A nanobody against a Brassica Bet v I/major latex protein

Our target is a Brassica protein of the Bet v I/major latex protein family, and the sequence we use may be just one domain of it: MGLSGVLHVEVEVKSPAEKFWVALGDGSPLVKVSAERIETVDLENKSMTYSIIGGEMLEYYKTFKGTITVTPKGGGSILKWSAEFEKTGHEIEDPHVIKDFAVKNFKEIDEYLLKQSSV

We start from this nanobody: QVQLVESGGGLVQAEGSLRLSCLVSGDISNVFSMGWYRQAPGKQREFVARIVGGTHIKYADSVRGRFTISKDNSKKTLYLQMGSLQPEDTAVYYCRLLSQGEYWGQGTQVTVSS

Predicted structure:
């Protein structure tokens, strides 16, 4: 296989999609390993794409684009995260750690929103 | 808040060896990178060695073949085994962890005498 790849994950959360979408827009979709630029925002479908434009991560990935989509499910939501990337060399691992950080960030956001709802 | 504490520095003769340790207050099994940097007096801090993910290791050219980076996830500790030490290796050595945030230790002094 070449240097390009794709990762994806789905995470079910308890917060309603409208609340989650607003909260997601207030913060970075990734942790502090990188600087990001928001490329597109689709308000109707609650989907956004972003690119990595700086930081140590660019030593390992020539390109990295993430997509996050928030979909209603019952009283909660399904978070879909995917990434398209190109490695700087064949020895570089697929960015499963970045996927794991995204999952952790989504769960932390959900926990925050659930605490805001309990009074 | 993740805290990093370096140890193992000291005074050593040229051609000697030291092993630095960095104890981390949190889990280190799933971080983006961990590494060692150093700063000599009057110089900018420079990269020494880094582990990316769990498997990719990178060294500065000046230390390749003399230094070995490793970690022990169960002990939450990052190591730097330094061999064939030279006076130009004299510096404060810093541990760095890059995860959801960027964290630095306060450093440990290494002094190599001729």
């Amino acid at each position: 296989m070449g240097l390009s790849g794709v990762l994806h994950v789905e995470v079910e959360v308890k917060s309603p999609a409208e609340k989650f979408w607003v909260a997601l827009g207030d913060g970075s979709p990734l942790v502090k390993v990188s600087a990001e630029r928001i490329e597109t925002v689709d308000l109707e479908n609650k989907s956004m794409t972003y690119s990595i434009i700086g930081g140590e991560m660019l030593e390992y990935y020539k390109t990295f684009k993430g997509t996050i989509t928030v979909t209603p499910k019952g009283g909660g939501s399904i978070l879909k995260w995917s990434a398209e990337f190109e490695k700087t060399g064949h020895e570089i691992e697929d960015p499963h750690v970045i996927k794991d950080f995204a999952v952790k960030n989504f769960k932390e956001i959900d926990e925050y929103l659930l605490k805001q709802s309990s009074v | 808040q993740v805290q990093l504490v370096e140890s193992g520095g000291g005074l050593v003769q040229a051609e000697g060896s030291l092993r630095l340790s960095c104890l981390v207050s949190g889990d280190i099994s799933n971080v983006f990178s961990m590494g060692w940097y150093r700063q000599a007096p009057g110089k900018q801090r420079e990269f020494v060695a880094r582990i990316v993910g769990g498997t990719h290791i990178k060294y500065a050219d000046s230390v390749r073949g003399r230094f070995t980076i490793s970690k022990d996830n169960s002990k939450k500790t990052l190591y730097l085994q330094m061999g064939s030490l030279q006076p130009e290796d004299t510096a404060v050595y810093y541990c760095r962890l890059l995860s959801q945030g960027e964290y630095w230790g306060q450093g440990t002094q290494v002094t190599v005498s001729s």

Both chains are numbered sequentially, without any antibody scheme. No affinity has been measured here; every structure and every outcome is a prediction.

The site on the target spans helices and loops. The helices offer an acidic patch, Glu56 and Glu59, along with Asp100 and the hydrophobic side chains of Met57, Tyr60, Val97 and Phe101. The loops contribute Leu30 to Val33 and Glu91 to Glu93. We judge each variant against the best design so far, which to begin with is the starting nanobody.

We open with G54K and L98G. The binder's Gly54, in CDR2, grazes the target's Glu93, while its Leu98, in CDR3, rests against target Val33 and Glu56. Modeling suggests that, with these mutations, the binder loses much of its affinity. No reliable pose emerges. Glycine gives up leucine's packing surface and lysine may crowd the CDR2 loop, but we cannot separate the two effects.

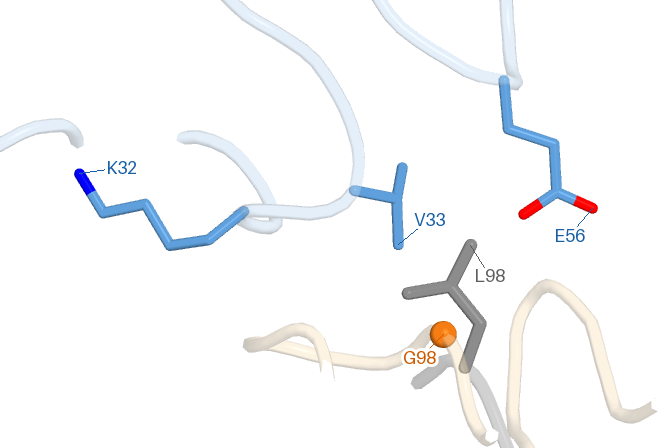
L98G beside target Lys32, Val33 and Glu56, with the old side chain in gray, the new in orange and target residues in blue. In every panel, a dashed line is a polar contact in that particular model; the text counts only contacts that most of the models share.

Now take R50K. The binder's Arg50 packs against the target's Glu56, forms salt bridges with Glu56 and Glu59, and hydrogen-bonds to Tyr60. This variant's predicted affinity falls sharply, and its placement becomes uncertain. The charge is unchanged, so perhaps, with these particular neighbors, the position needs arginine's reach and its broad, multi-donor tip.

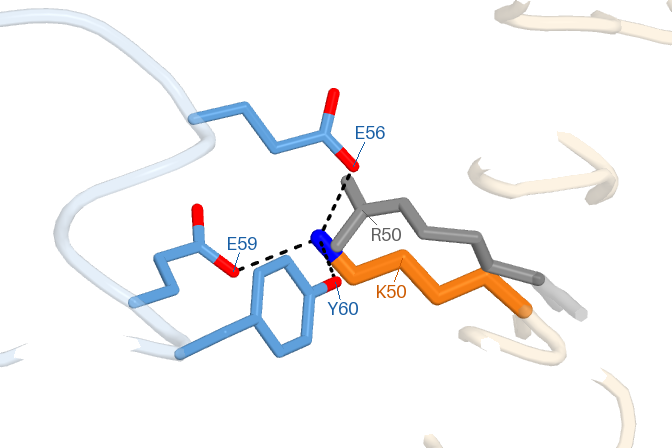
R50K with target Glu56, Glu59 and Tyr60.

The next variant combines F32W, S33G, G54T and K58H. The binder's Phe32 nestles among target Val33, Glu56, Met57, Tyr60, Ile98 and Phe101. Its Ser33 hydrogen-bonds to target Glu56, its Lys58 pairs with target Glu59, and its Gly54 skims target Glu93. The variant probably binds far worse, with no trustworthy pose. It removes a hydroxyl and a dependable positive charge while adding bulk, and any of these could be responsible.

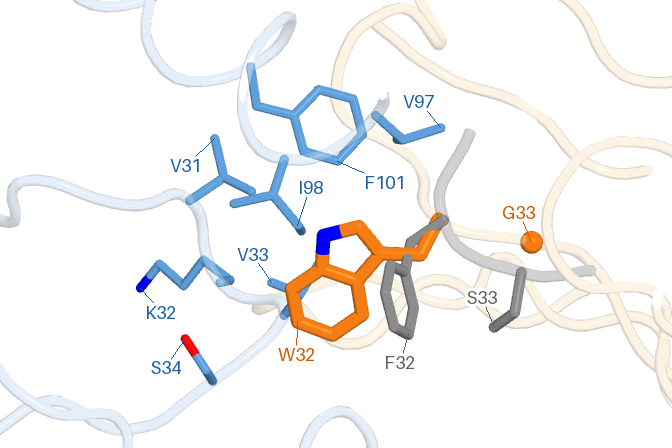
F32W and S33G laid onto the earlier pose, near target Val33, Val97, Ile98 and Phe101.

R96G changes a CDR3 arginine that makes a salt bridge to the target's Glu56. In the model, the binder loses a great deal of affinity and no longer docks convincingly. Since this mutation stands alone, the arginine evidently matters, most likely by offsetting the glutamate's charge, although glycine could also loosen the loop.

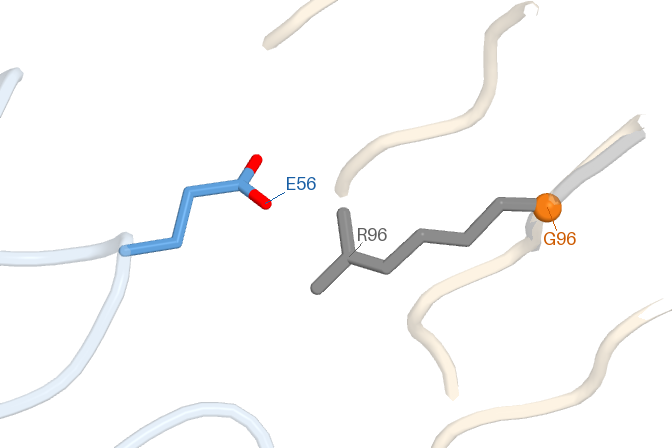
R96G laid onto the earlier pose, opposite target Glu56.

Consider N30D, F32W, L98F and S99E together. The binder's Asn30 hydrogen-bonds to target Asp100, its Phe32 and Leu98 both pack on target Val33 and Glu56, and its Ser99 brushes target Val31 to Val33 and Phe101. Computed affinity drops steeply, and the complex is left undefined. An aspartate facing an aspartate may be repelled, and two enlarged side chains may compete for room, but neither idea is tested separately.

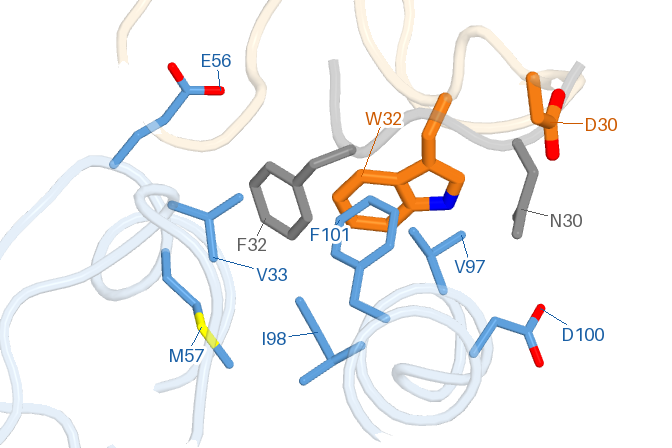
F32W and N30D laid onto the earlier pose, near target Val33, Glu56, Met57, Asp100 and Phe101.

V31L lengthens a CDR1 side chain that only lightly touches the target's Val97 and Phe101. This variant probably binds much worse, and the model cannot place it with confidence. Such faint contacts do not explain the loss; valine may help to shape the loop.

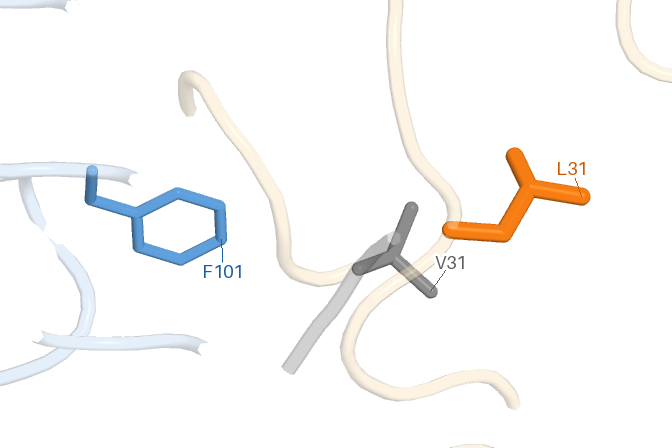
V31L laid onto the earlier pose, beside target Phe101.

Staying in CDR1, we try N30S and M34I. The binder's Asn30 has that hydrogen bond to target Asp100, and its Met34 has no lasting contact with the target. Modeling suggests that the binder gains affinity, so this becomes the best design so far. Its Ser30 now lies against the target's Phe101, as does its unchanged Ser99, while Ile34 still makes no steady contact. The smaller serine may let the loops settle around that ring, or isoleucine may help from within the nanobody.

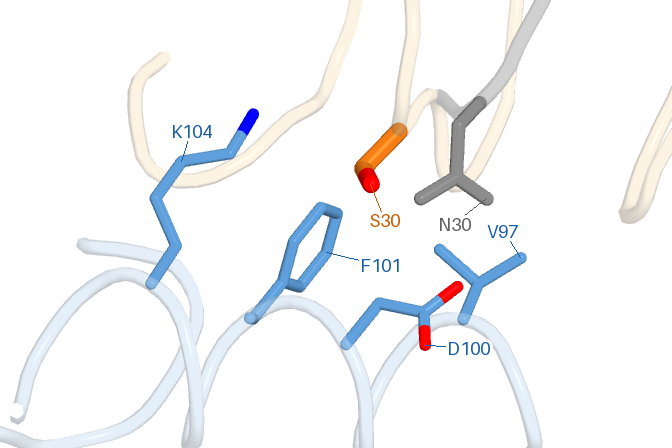
N30S with target Val97, Asp100, Phe101 and Lys104.

On this new background, S33G removes the binder hydroxyl that bonds to the target's Glu56. The variant's predicted affinity decreases greatly, and no dependable pose remains. The lost hydrogen bond is a likely cause, though added flexibility could contribute.

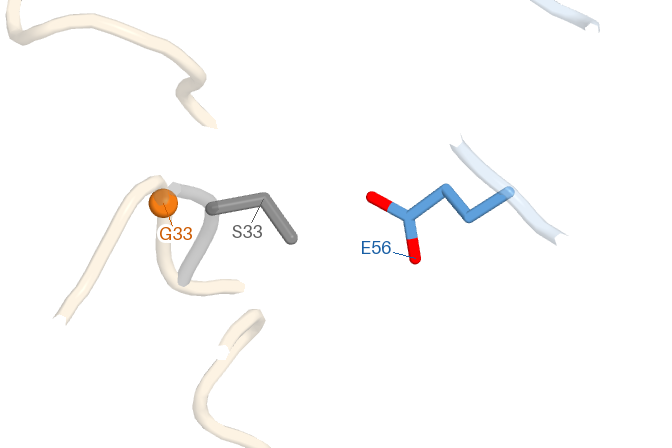
S33G laid onto the earlier pose, facing target Glu56.

S33V replaces the same serine, again giving up its bond to target Glu56, but with a branched hydrocarbon. This variant probably binds far worse too, without a clear docking arrangement. Neither glycine nor valine can offer the carboxylate a side-chain hydrogen bond, so the hydroxyl looks like the important feature.

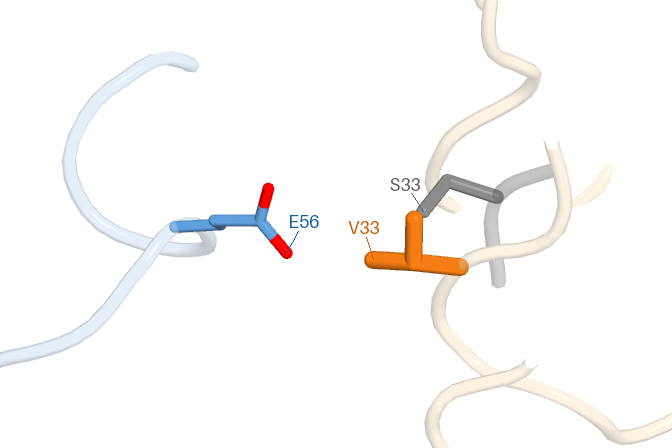
S33V next to target Glu56.

Next come S30E and Q100L. The binder's Ser30 packs on target Phe101. Its Gln100 pairs backbone to backbone with target Lys32, hydrogen-bonds to the backbone of target Phe101, and leans on that residue and Lys104. With these mutations the modeled binder loses affinity heavily, and its pose is unresolved. Glutamate brings negative charge near the target's Asp100, and leucine lacks glutamine's amide; either could hurt.

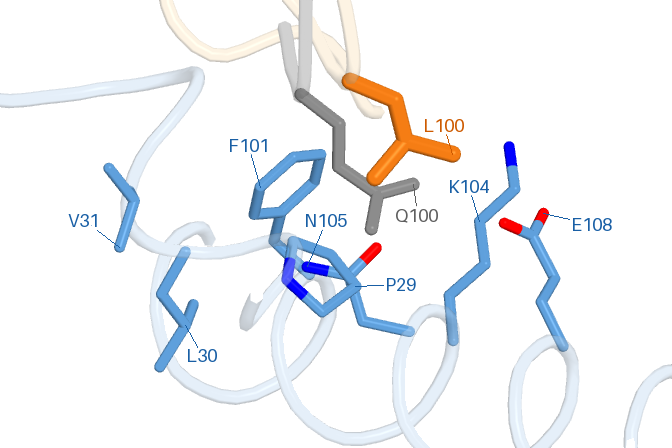
Q100L among target Leu30, Val31, Phe101, Lys104 and Asn105.

Now we combine F32V, R50K, G53T and T55A. The binder's Phe32 contacts target Glu56, Met57, Tyr60, Ile98 and Phe101, and its Arg50 engages target Glu56, Glu59 and Tyr60. Its Gly53 just reaches target Glu93, to which its Thr55 hydrogen-bonds. Predicted affinity increases, and all four mutations carry forward into the best design so far.

The binder's Val32 keeps contact with target Tyr60 and Phe101, its Lys50 retains both salt bridges and the hydrogen bond, and its Thr53 newly packs on target Val97. Its Ala55 has no steady partner, and its Gln100 no longer rests on target Lys104. Notice that R50K, so costly alone, is accommodated here. Perhaps a smaller residue at binder position 32 lets the shorter lysine approach the acidic patch, but no single mutation can take the credit.

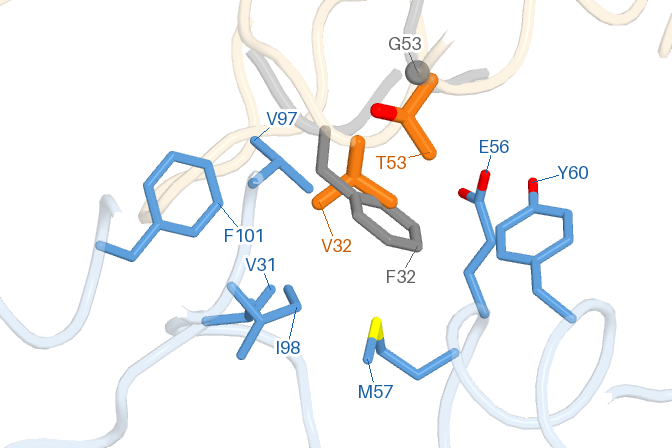
F32V and G53T with target Met57, Tyr60, Val97, Ile98 and Phe101.

From there we make K50R and G54Y. The binder's Lys50 holds target Glu56, Glu59 and Tyr60, and its Gly54 is at the margin of target Glu93. The variant probably binds much worse, and we get no credible pose. Arginine may no longer suit the remodeled interface, or tyrosine may be too large for the loop.

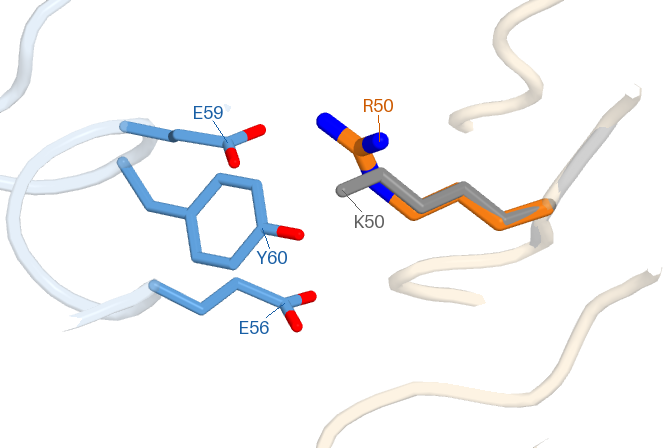
K50R laid onto the earlier pose, with target Glu56, Glu59 and Tyr60.

Another variant carries S30Q, V52N, R96W and G101W. The binder's Ser30 now only grazes target Val97, Asp100 and Phe101. Its Val52 packs on target Tyr60, its Arg96 pairs with target Glu56, and its Gly101 has no regular partner. Modeling points to a large loss of affinity, with the binder's position undetermined. Losing the arginine may be enough, given R96G, although the other mutations could add to the damage.

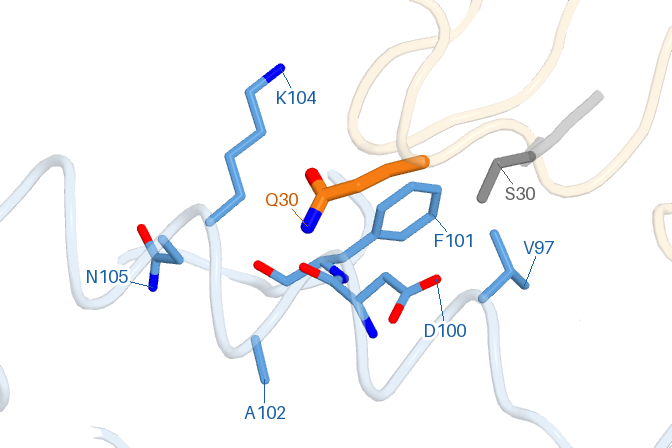
S30Q laid onto the earlier pose, near target Val97, Asp100, Phe101 and Lys104.

R96E and L98Y alter the binder's salt bridge to target Glu56 and its leucine packing against target Val33 and Glu56. Computed affinity decreases markedly, and no pose can be trusted. Reversing the charge probably turns attraction into repulsion; the tyrosine's own effect stays unknown.

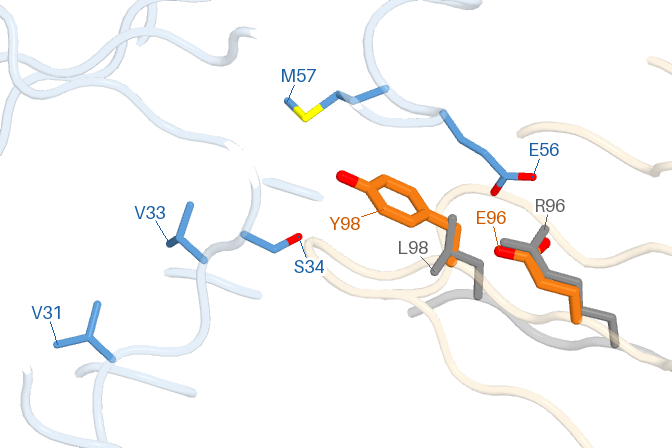
L98Y and R96E with target Val31, Val33, Glu56 and Met57.

We turn to H56F and Q100G. The binder's His56 lies against target Glu91, while its Gln100 packs on target Phe101 and shares a backbone hydrogen bond with target Lys32. This variant probably binds far worse, and its docking is uncertain. Glycine can still make backbone bonds, but it offers no side chain for packing and may slacken CDR3. The phenylalanine may also be at fault.

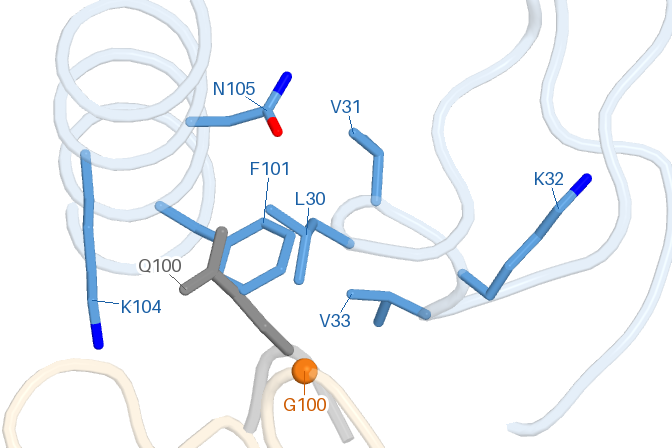
Q100G with target Val31, Lys32, Phe101 and Lys104.

Now try S30E, V52L, T53D and E102S. The binder's Ser30 sits near target Asp100, its Val52 and Thr53 pack on target Tyr60 and Val97 respectively, and its Glu102 brushes target Val33. The model suggests a severe loss of affinity and yields no convincing complex. Two new carboxylates, one beside an aspartate and one against a hydrophobic valine, are plausible culprits, though neither is isolated.

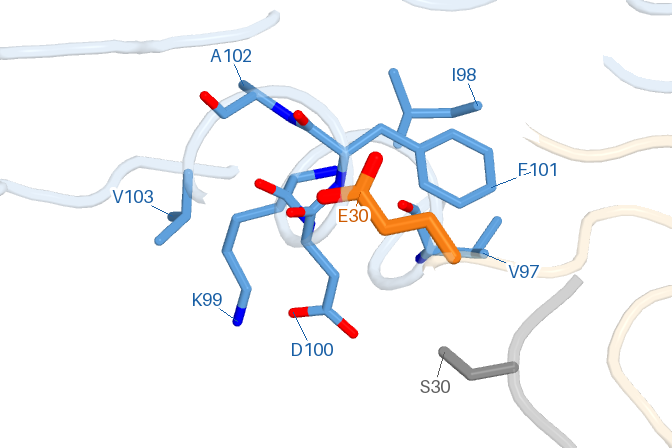
S30E laid onto the earlier pose, near target Val97, Asp100 and Phe101.

Here is G54Y by itself, replacing the binder glycine that skims the target's Glu93. Predicted affinity decreases substantially. This time we do have a pose, in which the tyrosine packs on target Met57, Tyr60, Pro95 and Val97. So added contacts need not mean a better design. Accommodating the ring may shift the binder or strain a turn that prefers glycine, which would also fit the lysine and threonine variants.

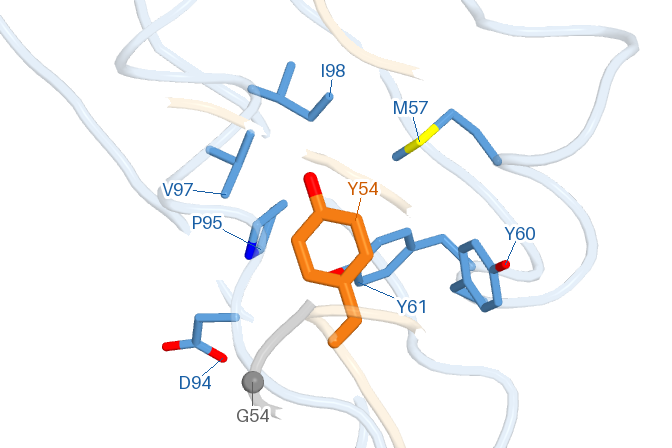
G54Y with the old binder laid onto the new pose, among target Met57, Tyr60, Pro95 and Val97.

K50R and T53G restore two starting residues, replacing the binder lysine that engages target Glu56, Glu59 and Tyr60 and the threonine that rests on target Val97. The variant probably binds much worse, with no reliable placement. Arginine and glycine served earlier alongside the binder's Phe32 and Thr55, so these four positions appear to depend on one another.

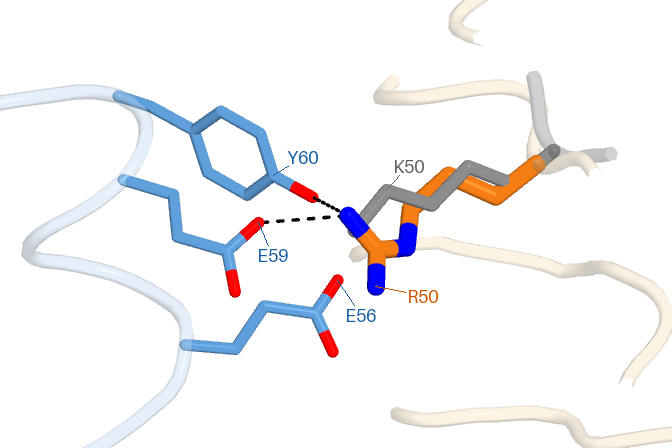
K50R facing target Glu56, Glu59 and Tyr60.

H56P changes the CDR2 histidine that packs on the target's Glu91. Modeling suggests that the binder gains affinity, and we keep the mutation. Proline preserves that packing, and the binder's Gly54 now makes a backbone-to-backbone hydrogen bond with target Glu93. Proline restricts the backbone, so it may hold the loop in a shape that favors this bond.

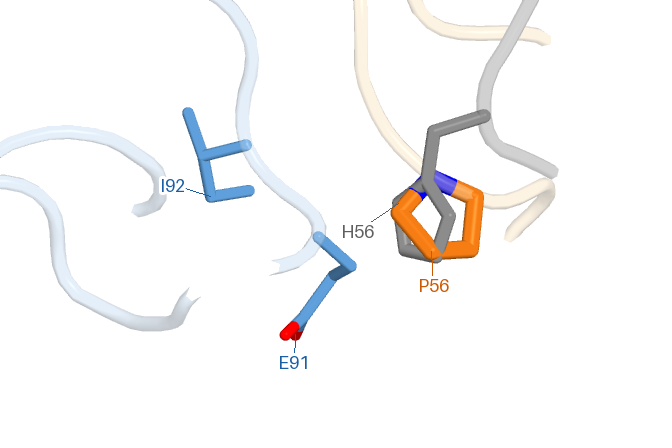
H56P beside target Glu91 and Ile92.

That variant is the best design overall, with a confidently modeled interface and far better predicted binding than the start. It carries N30S, F32V, M34I, R50K, G53T, T55A and H56P: QVQLVESGGGLVQAEGSLRLSCLVSGDISSVVSIGWYRQAPGKQREFVAKIVTGAPIKYADSVRGRFTISKDNSKKTLYLQMGSLQPEDTAVYYCRLLSQGEYWGQGTQVTVSS

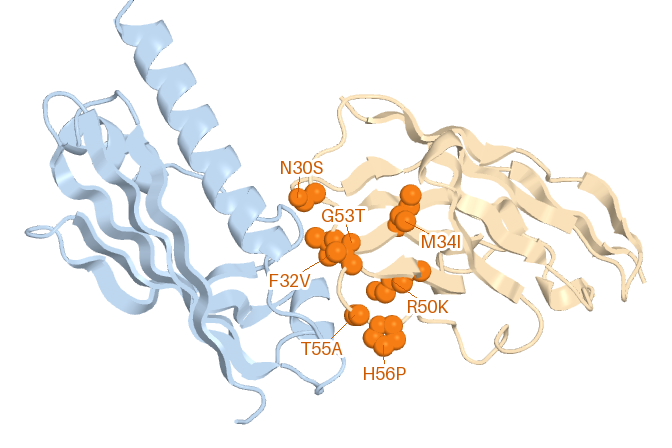
The final complex, with the target in pale blue, the binder in pale orange and the side chains that differ from the start as orange spheres.

So what does this target want? Above all, the predictions favor positive charge and hydrogen-bond donors around its Glu56 and Glu59, supplied by the binder's Lys50, Lys58, Arg96 and Ser33. Single mutations give the clearest support for Arg96 and Ser33, while the choice of lysine or arginine at binder position 50 depends on its neighbors.

Around that polar center, the predictions favor modest side chains on the target's hydrophobic surface. The binder's Val32 meets target Met57 and Phe101, its Val52 meets Tyr60, its Thr53 meets Val97, and its Leu98 meets Val31 and Val33. The binder's small, neutral Ser30 both packs on target Phe101 and bonds to Asp100. At the edges, backbone hydrogen bonds join binder Gln100 to target Lys32 and binder Gly54 to target Glu93, the latter apparently helped by the binder's Pro56.

The models argue against removing the binder's Ser33 hydroxyl or Arg96 charge, and against enlarging its Val31 or Gly54. They also disfavor acids at binder position 30 and larger aromatics at 32 and 98, although those were tried only alongside other mutations.